The target was calmodulin.

Target sequence: MTTRNLTDEQIAEFREAFSLFDRDQDGNITSNELGVVMRSLGQSPTAAELQDMINEVDADGNGTIDFTEFLTMMARKMKDTDNEEEVREAFKVFDKDGNGYITVEELTHVLTSLGERLSQEEVADMIREADTDGDGVINYEEFSRVISSK

Starting binder: SKEEKLEKLKKLLRFLKAALKFQVIGHKAYIKKLFKKIEELEKWGEENGDEKMFYKLKIKIFLKMIISFAMFLFNARQLKKKIKKTEKEIKELQ

A model of the two together, with the target as the first chain:
Amino acid sequence: MTTRNLTDEQIAEFREAFSLFDRDQDGNITSNELGVVMRSLGQSPTAAELQDMINEVDADGNGTIDFTEFLTMMARKMKDTDNEEEVREAFKVFDKDGNGYITVEELTHVLTSLGERLSQEEVADMIREADTDGDGVINYEEFSRVISSK
Amino acid sequence: SKEEKLEKLKKLLRFLKAALKFQVIGHKAYIKKLFKKIEELEKWGEENGDEKMFYKLKIKIFLKMIISFAMFLFNARQLKKKIKKTEKEIKELQ
């Protein structure tokens, strides 16, 4: 299974994330461990719900999620553009009208409000380096790529 | 020049730090959106009497929360590594 298009560095980072679920580090995420994470996200699934979550992804039916299954889920997610939704939700916190595009001015305002001193030229330079058409407007997909790939 | 490179690295560092904070906010807001979707599905299931369909959708949304959290951790770690690398490069030029 060397064709998942994940680098060794990416695999190492996903192993770190996996270790937050796998408390006893036996290589498997149990329903109890999944429940701990769900509660940290503000949810309280029942034991039956936790087991059904595992059953949705547990190809070999052993009642746990191993690292290989975890990597498969993450590799599929990396090809998905759901990062646009998280970026869009962040902009809604700062009262954006959410038309799928942002200006450098709007982005600069948001980033500066987070406590970092950035000029519009500095933000434009960072975005231009990543992948922009240079029209002064950035779609959420382009911005999401900049903040996740750098 | 050496001074130009140092200033570019300091600008990059500020940008990366702001991007990390932005990702935390986006992740939290997205999880709240998914929770609201569960509430809407629960209400829909009560009104339409299709408890089994509601349950299956709820499980899938729970999985989206787990996957989103894991991806957030991955992305945050990537940004933190870039921040540390940039800090090291700045220190080496000083």

All structures and binding outcomes here were computed, not measured.

## Design 1

F22W+F62Y+F74Y increased predicted affinity and became the baseline. The pose shifted, and on the binder's first helix Trp22 settled among target Phe94, Leu107, Met126, Ile138 and Phe143. Its indole also donated a hydrogen bond to the target's Met126 backbone, which phenylalanine cannot do. On the second helix, both tyrosines largely kept their predecessors' contacts. A better fit for tryptophan in this hydrophobic pocket was plausible, but no mutation was tested alone.

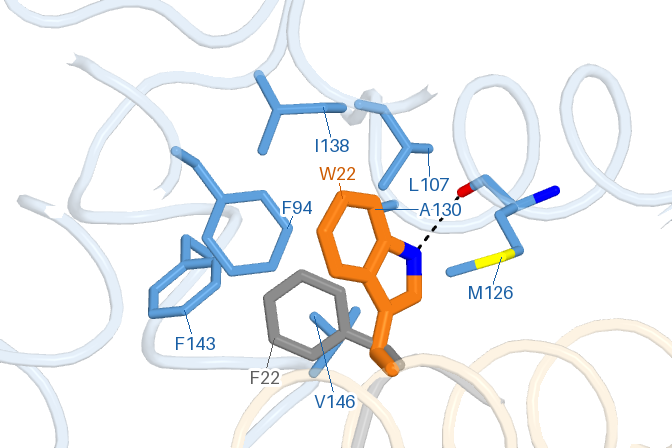
F22W near target Phe94, Met126 and Phe143, with the old binder laid onto the new pose (old side chain gray, new orange, target residues blue). Each close-up shows one of several predicted models, with close polar atoms joined by dashes; the discussion ignores those that don't recur across predictions.

## Design 2

F35N+Q78R was predicted to strengthen binding and was carried forward. Binder Phe35 had simply rested against target Gln43, whereas Asn35 hydrogen-bonded to it and to the target's Leu41 backbone. Binder Tyr62 also gained a hydrogen bond to Gln43. Binder Arg78 made fuller contact with target Glu13 than glutamine had. Either mutation may have helped by better matching a polar surface.

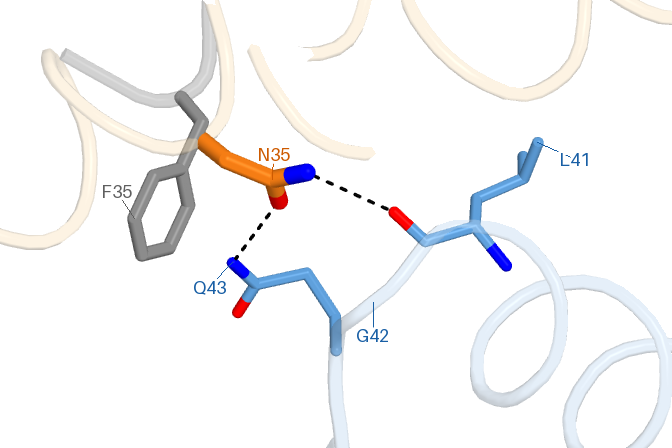
F35N beside target Leu41, Gly42 and Gln43.

## Design 3

H27S+K32H left predicted affinity about level, so the baseline stayed. Binder His27 had only grazed target Leu41 and Glu86, and serine made no consistent contact. Binder His32 stayed against target Leu114 but lost lysine's hydrogen bonds to target Ser113, suggesting that these contributed little.

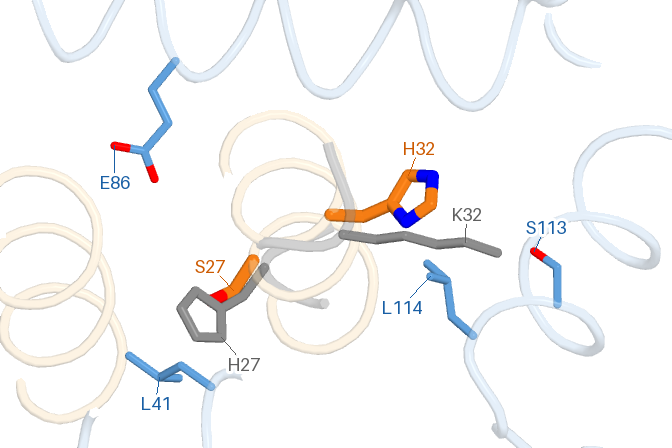
H27S and K32H with target Leu41, Glu86, Ser113 and Leu114.

## Design 4

A18P+N35R+M71Q underperformed the baseline in silico and was dropped. Binder Met71 had nestled among target Phe14, Met74, Lys77 and Met78, a mostly nonpolar patch that polar glutamine hardly engaged. Binder Arg35 kept the hydrogen bond to target Leu41 but not the one to Gln43, and Pro18 may have strained the first helix. Any of the three could have contributed.

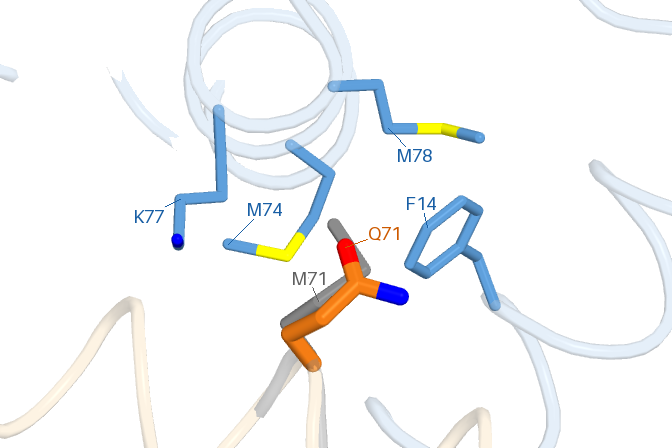
M71Q with target Phe14, Met74, Lys77 and Met78.

## Design 5

With F15K+L73V, predicted affinity was essentially unchanged, and neither mutation was kept. Binder Phe15 had lain against target Arg145, Val146 and Ser149, while lysine met target Glu129 instead, and binder Arg14 lost its salt bridge there. Binder Val73 retained target Leu20 and added Ala17. The gains and losses may have offset each other.

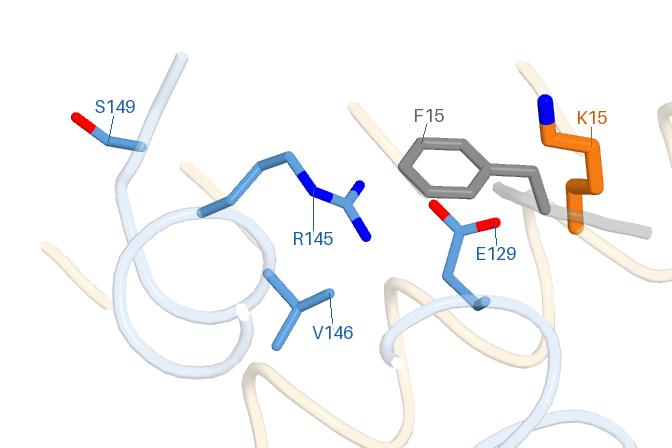
F15K with target Glu129, Arg145, Val146 and Ser149.

## Design 6

W22F+Y62W+Y74F lowered predicted affinity and was set aside. Binder Phe22 occupied tryptophan's pocket without reaching target Phe94 or Leu107, and without the hydrogen bond to the Met126 backbone. Binder Trp62 preserved tyrosine's contacts, while Phe74 lost touch with target Gln10. Together with design 1, this pointed toward tryptophan at position 22, although positions 62 and 74 changed both times.

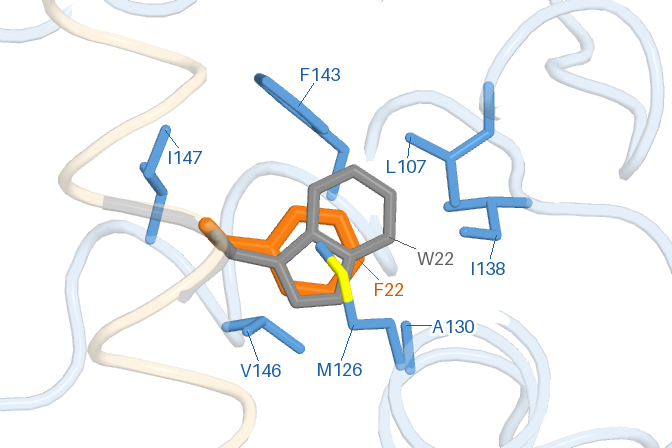
W22F among target Leu107, Met126, Ile138 and Phe143.

## Design 7

R14K+Q23Y+S68R was predicted to weaken binding, and the baseline held. Binder Gln23 had hydrogen-bonded to the backbone of target Val146, Ile147 and Ser149, near the C-terminus. Tyrosine leaned on target Ile147 and Lys150 without those bonds. The binder's shorter Lys14 lost arginine's salt bridge to target Glu129, while Arg68 turned a hydrogen bond to target Glu86 into a salt bridge. The lost polar contacts may have outweighed that gain.

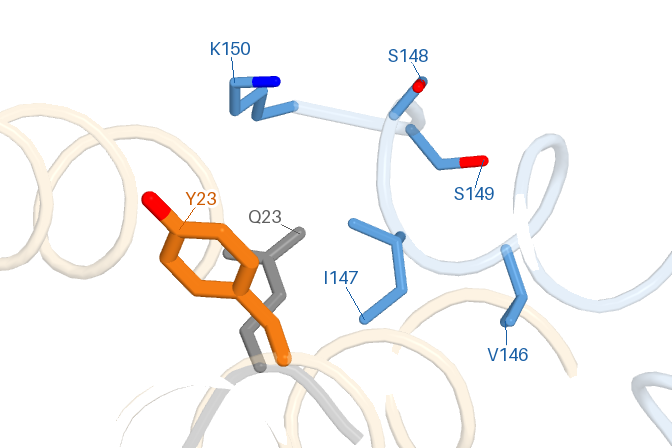
Q23Y alongside target Val146 through Lys150.

## Design 8

N35T+F69K performed about like the baseline in silico and was not adopted. Binder Thr35 still hydrogen-bonded to target Gln43, though no longer to Leu41. Binder Phe69 had touched target Phe21, Val37 and Leu41, and lysine retained only Leu41. The contacts did not explain why a charge was tolerated beside this hydrophobic patch.

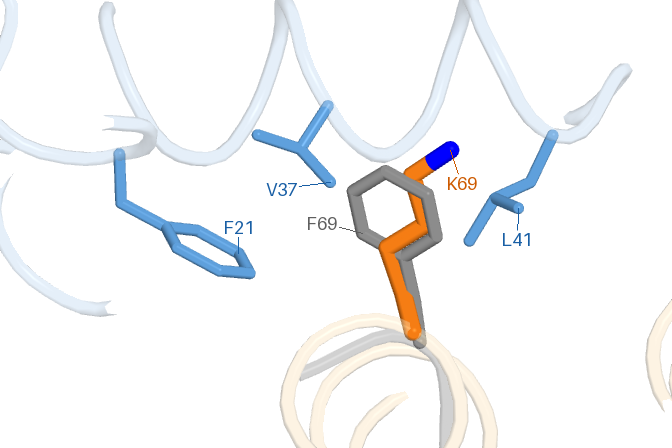
F69K with target Phe21, Val37 and Leu41.

## Design 9

With Q23P+K64R, predicted affinity decreased, and the pair was discarded. Binder Arg64 preserved lysine's salt bridge to target Glu85, making Pro23 the likelier cause. Proline lacks the amide through which glutamine had bonded to the target's C-terminal backbone, and it tends to distort helices.

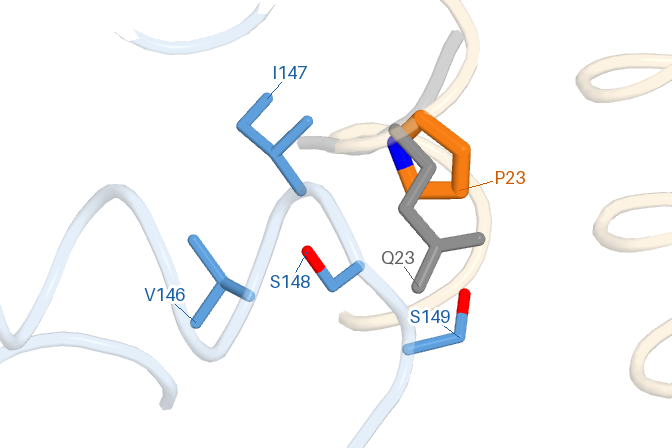
Q23P alongside target Val146 through Ser149.

## Design 10

A29D+I38F gave far lower predicted affinity and was rejected. Binder Ala29 had sat against target Val93 and Phe94, but aspartate found no lasting contact. Binder Phe38 touched target Gln43, as isoleucine had. Burying a carboxylate against nonpolar side chains is costly, so Asp29 may have unsettled the first helix, where Phe15 and Ala18 also lost contacts. An effect of Phe38 could not be excluded.

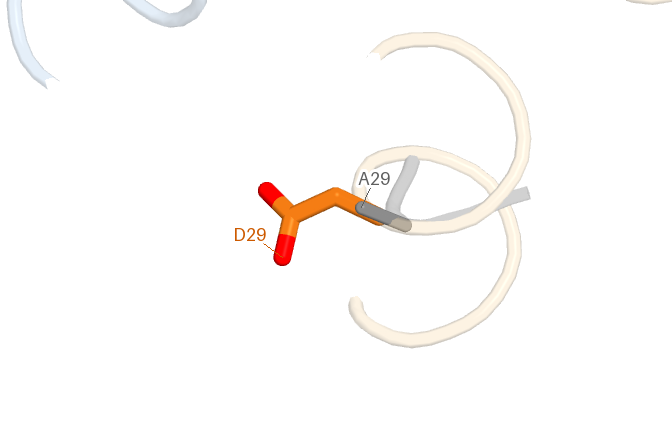
A29D, with the old binder laid onto the new pose and no target residue near enough to draw.

## Design 11

I59H+R77W was predicted to weaken binding sharply, leaving the baseline in place. Binder His59 kept isoleucine's target neighbors, Glu49, Asp52 and Met53. Binder Trp77 touched target Glu13 as well as Glu16, but removed a positive charge beside them, and binder Lys81 lost its salt bridge to Glu13. Histidine may also have suited Met53 less well, though the contacts did not account for so large a drop.

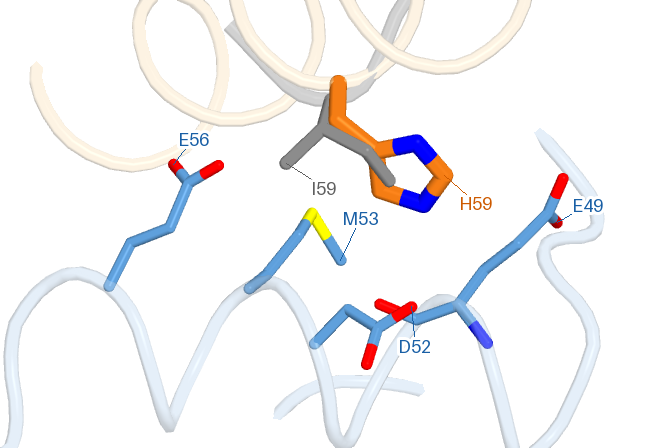
I59H with target Glu49, Asp52, Met53 and Glu56.

## Design 12

I25A+K33Y made no clear difference to predicted affinity and was not retained. Binder Ala25 kept target Phe94 but gave up isoleucine's contacts with Leu111 and Met126. Binder Tyr33 remained against target Glu89 without lysine's salt bridge. New contacts, including a hydrogen bond from binder Tyr30 to target Glu85, may have compensated.

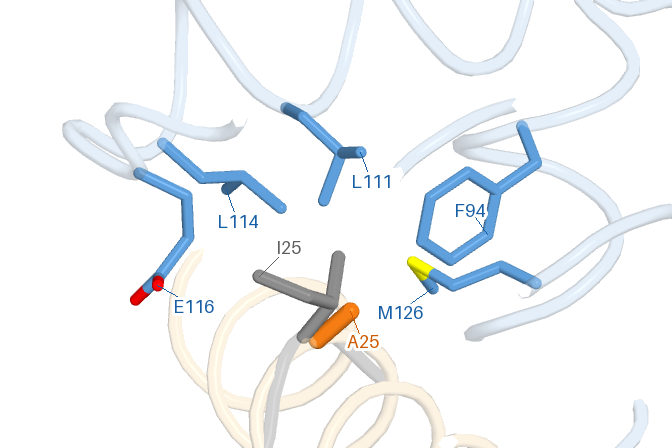
I25A with target Phe94, Leu111 and Met126.

## Design 13

For Q23R+I38V, predicted affinity held steady, as did the baseline. Unlike tyrosine and proline, binder Arg23 maintained hydrogen bonds to the backbone of target Ile147 and Ser149, suggesting that a flexible donor suited this position. Binder Val38 met target Gln43 just as isoleucine had.

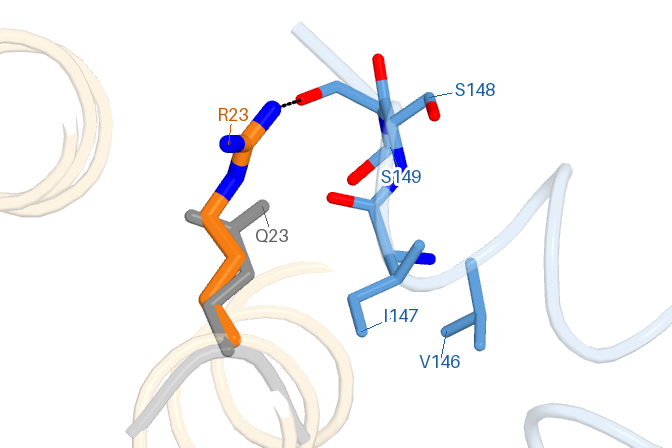
Q23R alongside target Val146 through Ser149.

## Design 14

F15Y+Y74R+R77N roughly matched the baseline in silico and did not replace it. Binder Arg74 lost tyrosine's contact with target Gln10 but formed a salt bridge to Glu13. Binder Asn77 only brushed target Glu16, which paired with binder Lys81, and binder Tyr15 kept only target Val146. This acidic patch appeared to accept positive charges from several positions.

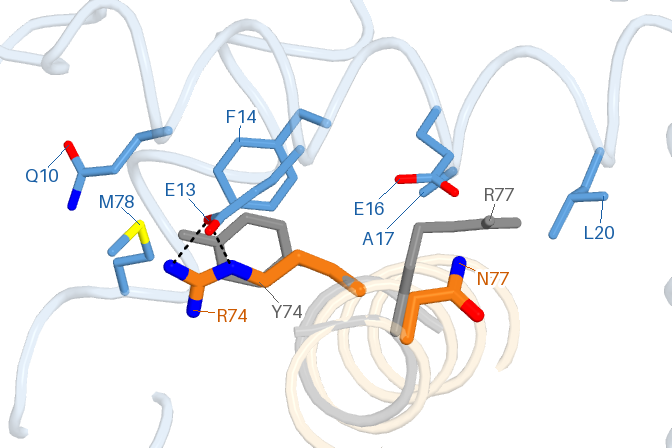
Y74R and R77N near target Gln10, Glu13, Phe14 and Glu16.

## Design 15

I25V+K37R was predicted neither to strengthen nor to weaken binding appreciably, and was not kept. Binder Val25 retained target Phe94 and Leu111, trading Met126 for Glu116. Binder Arg37 formed a salt bridge with target Glu89, which lysine had scarcely reached. Binder Lys21 lost its bridge to target Glu122, perhaps canceling the gain.

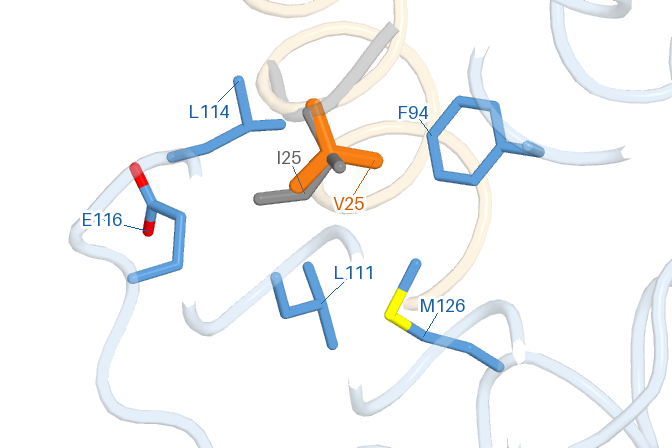
I25V with target Phe94, Leu111, Glu116 and Met126.

## Overall best

Design 2, carrying F22W+F35N+F62Y+F74Y+Q78R, was the best, with far higher predicted affinity than the start and a confidently modelled interface.

Final binder: SKEEKLEKLKKLLRFLKAALKWQVIGHKAYIKKLNKKIEELEKWGEENGDEKMFYKLKIKIYLKMIISFAMFLYNARRLKKKIKKTEKEIKELQ

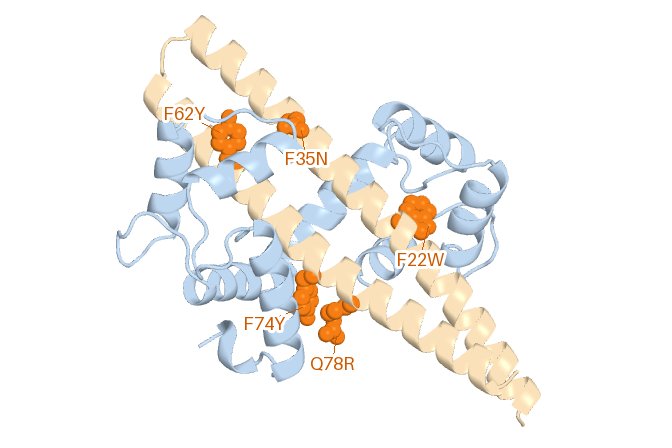
The final complex, with the target pale blue, the binder pale orange and side chains that differ from the start as orange spheres.

## What calmodulin wanted from a binder

On the binder's first helix, the predictions favored tryptophan at 22 in the target's C-terminal hydrophobic pocket, a flexible hydrogen-bond donor at 23, small nonpolar alanine at 29, and a small polar residue at 35 facing target Gln43.

On the second helix, they favored keeping binder Ile59 and Tyr62 against target Met53, and binder Met71 against target Phe14, Met74 and Met78. Binder Leu63, Ile66, Ile67 and Ala70 completed that hydrophobic face but were never varied. Basic side chains near target Glu13 and Glu16 appeared useful, with some freedom in placement.

Proline in the first helix, tyrosine at 23, aspartate at 29, polar replacements at 59 or 71, and tryptophan at 77 all accompanied lower predicted affinity and looked best avoided. Since mutations always came in groups, each of these preferences remained an inference.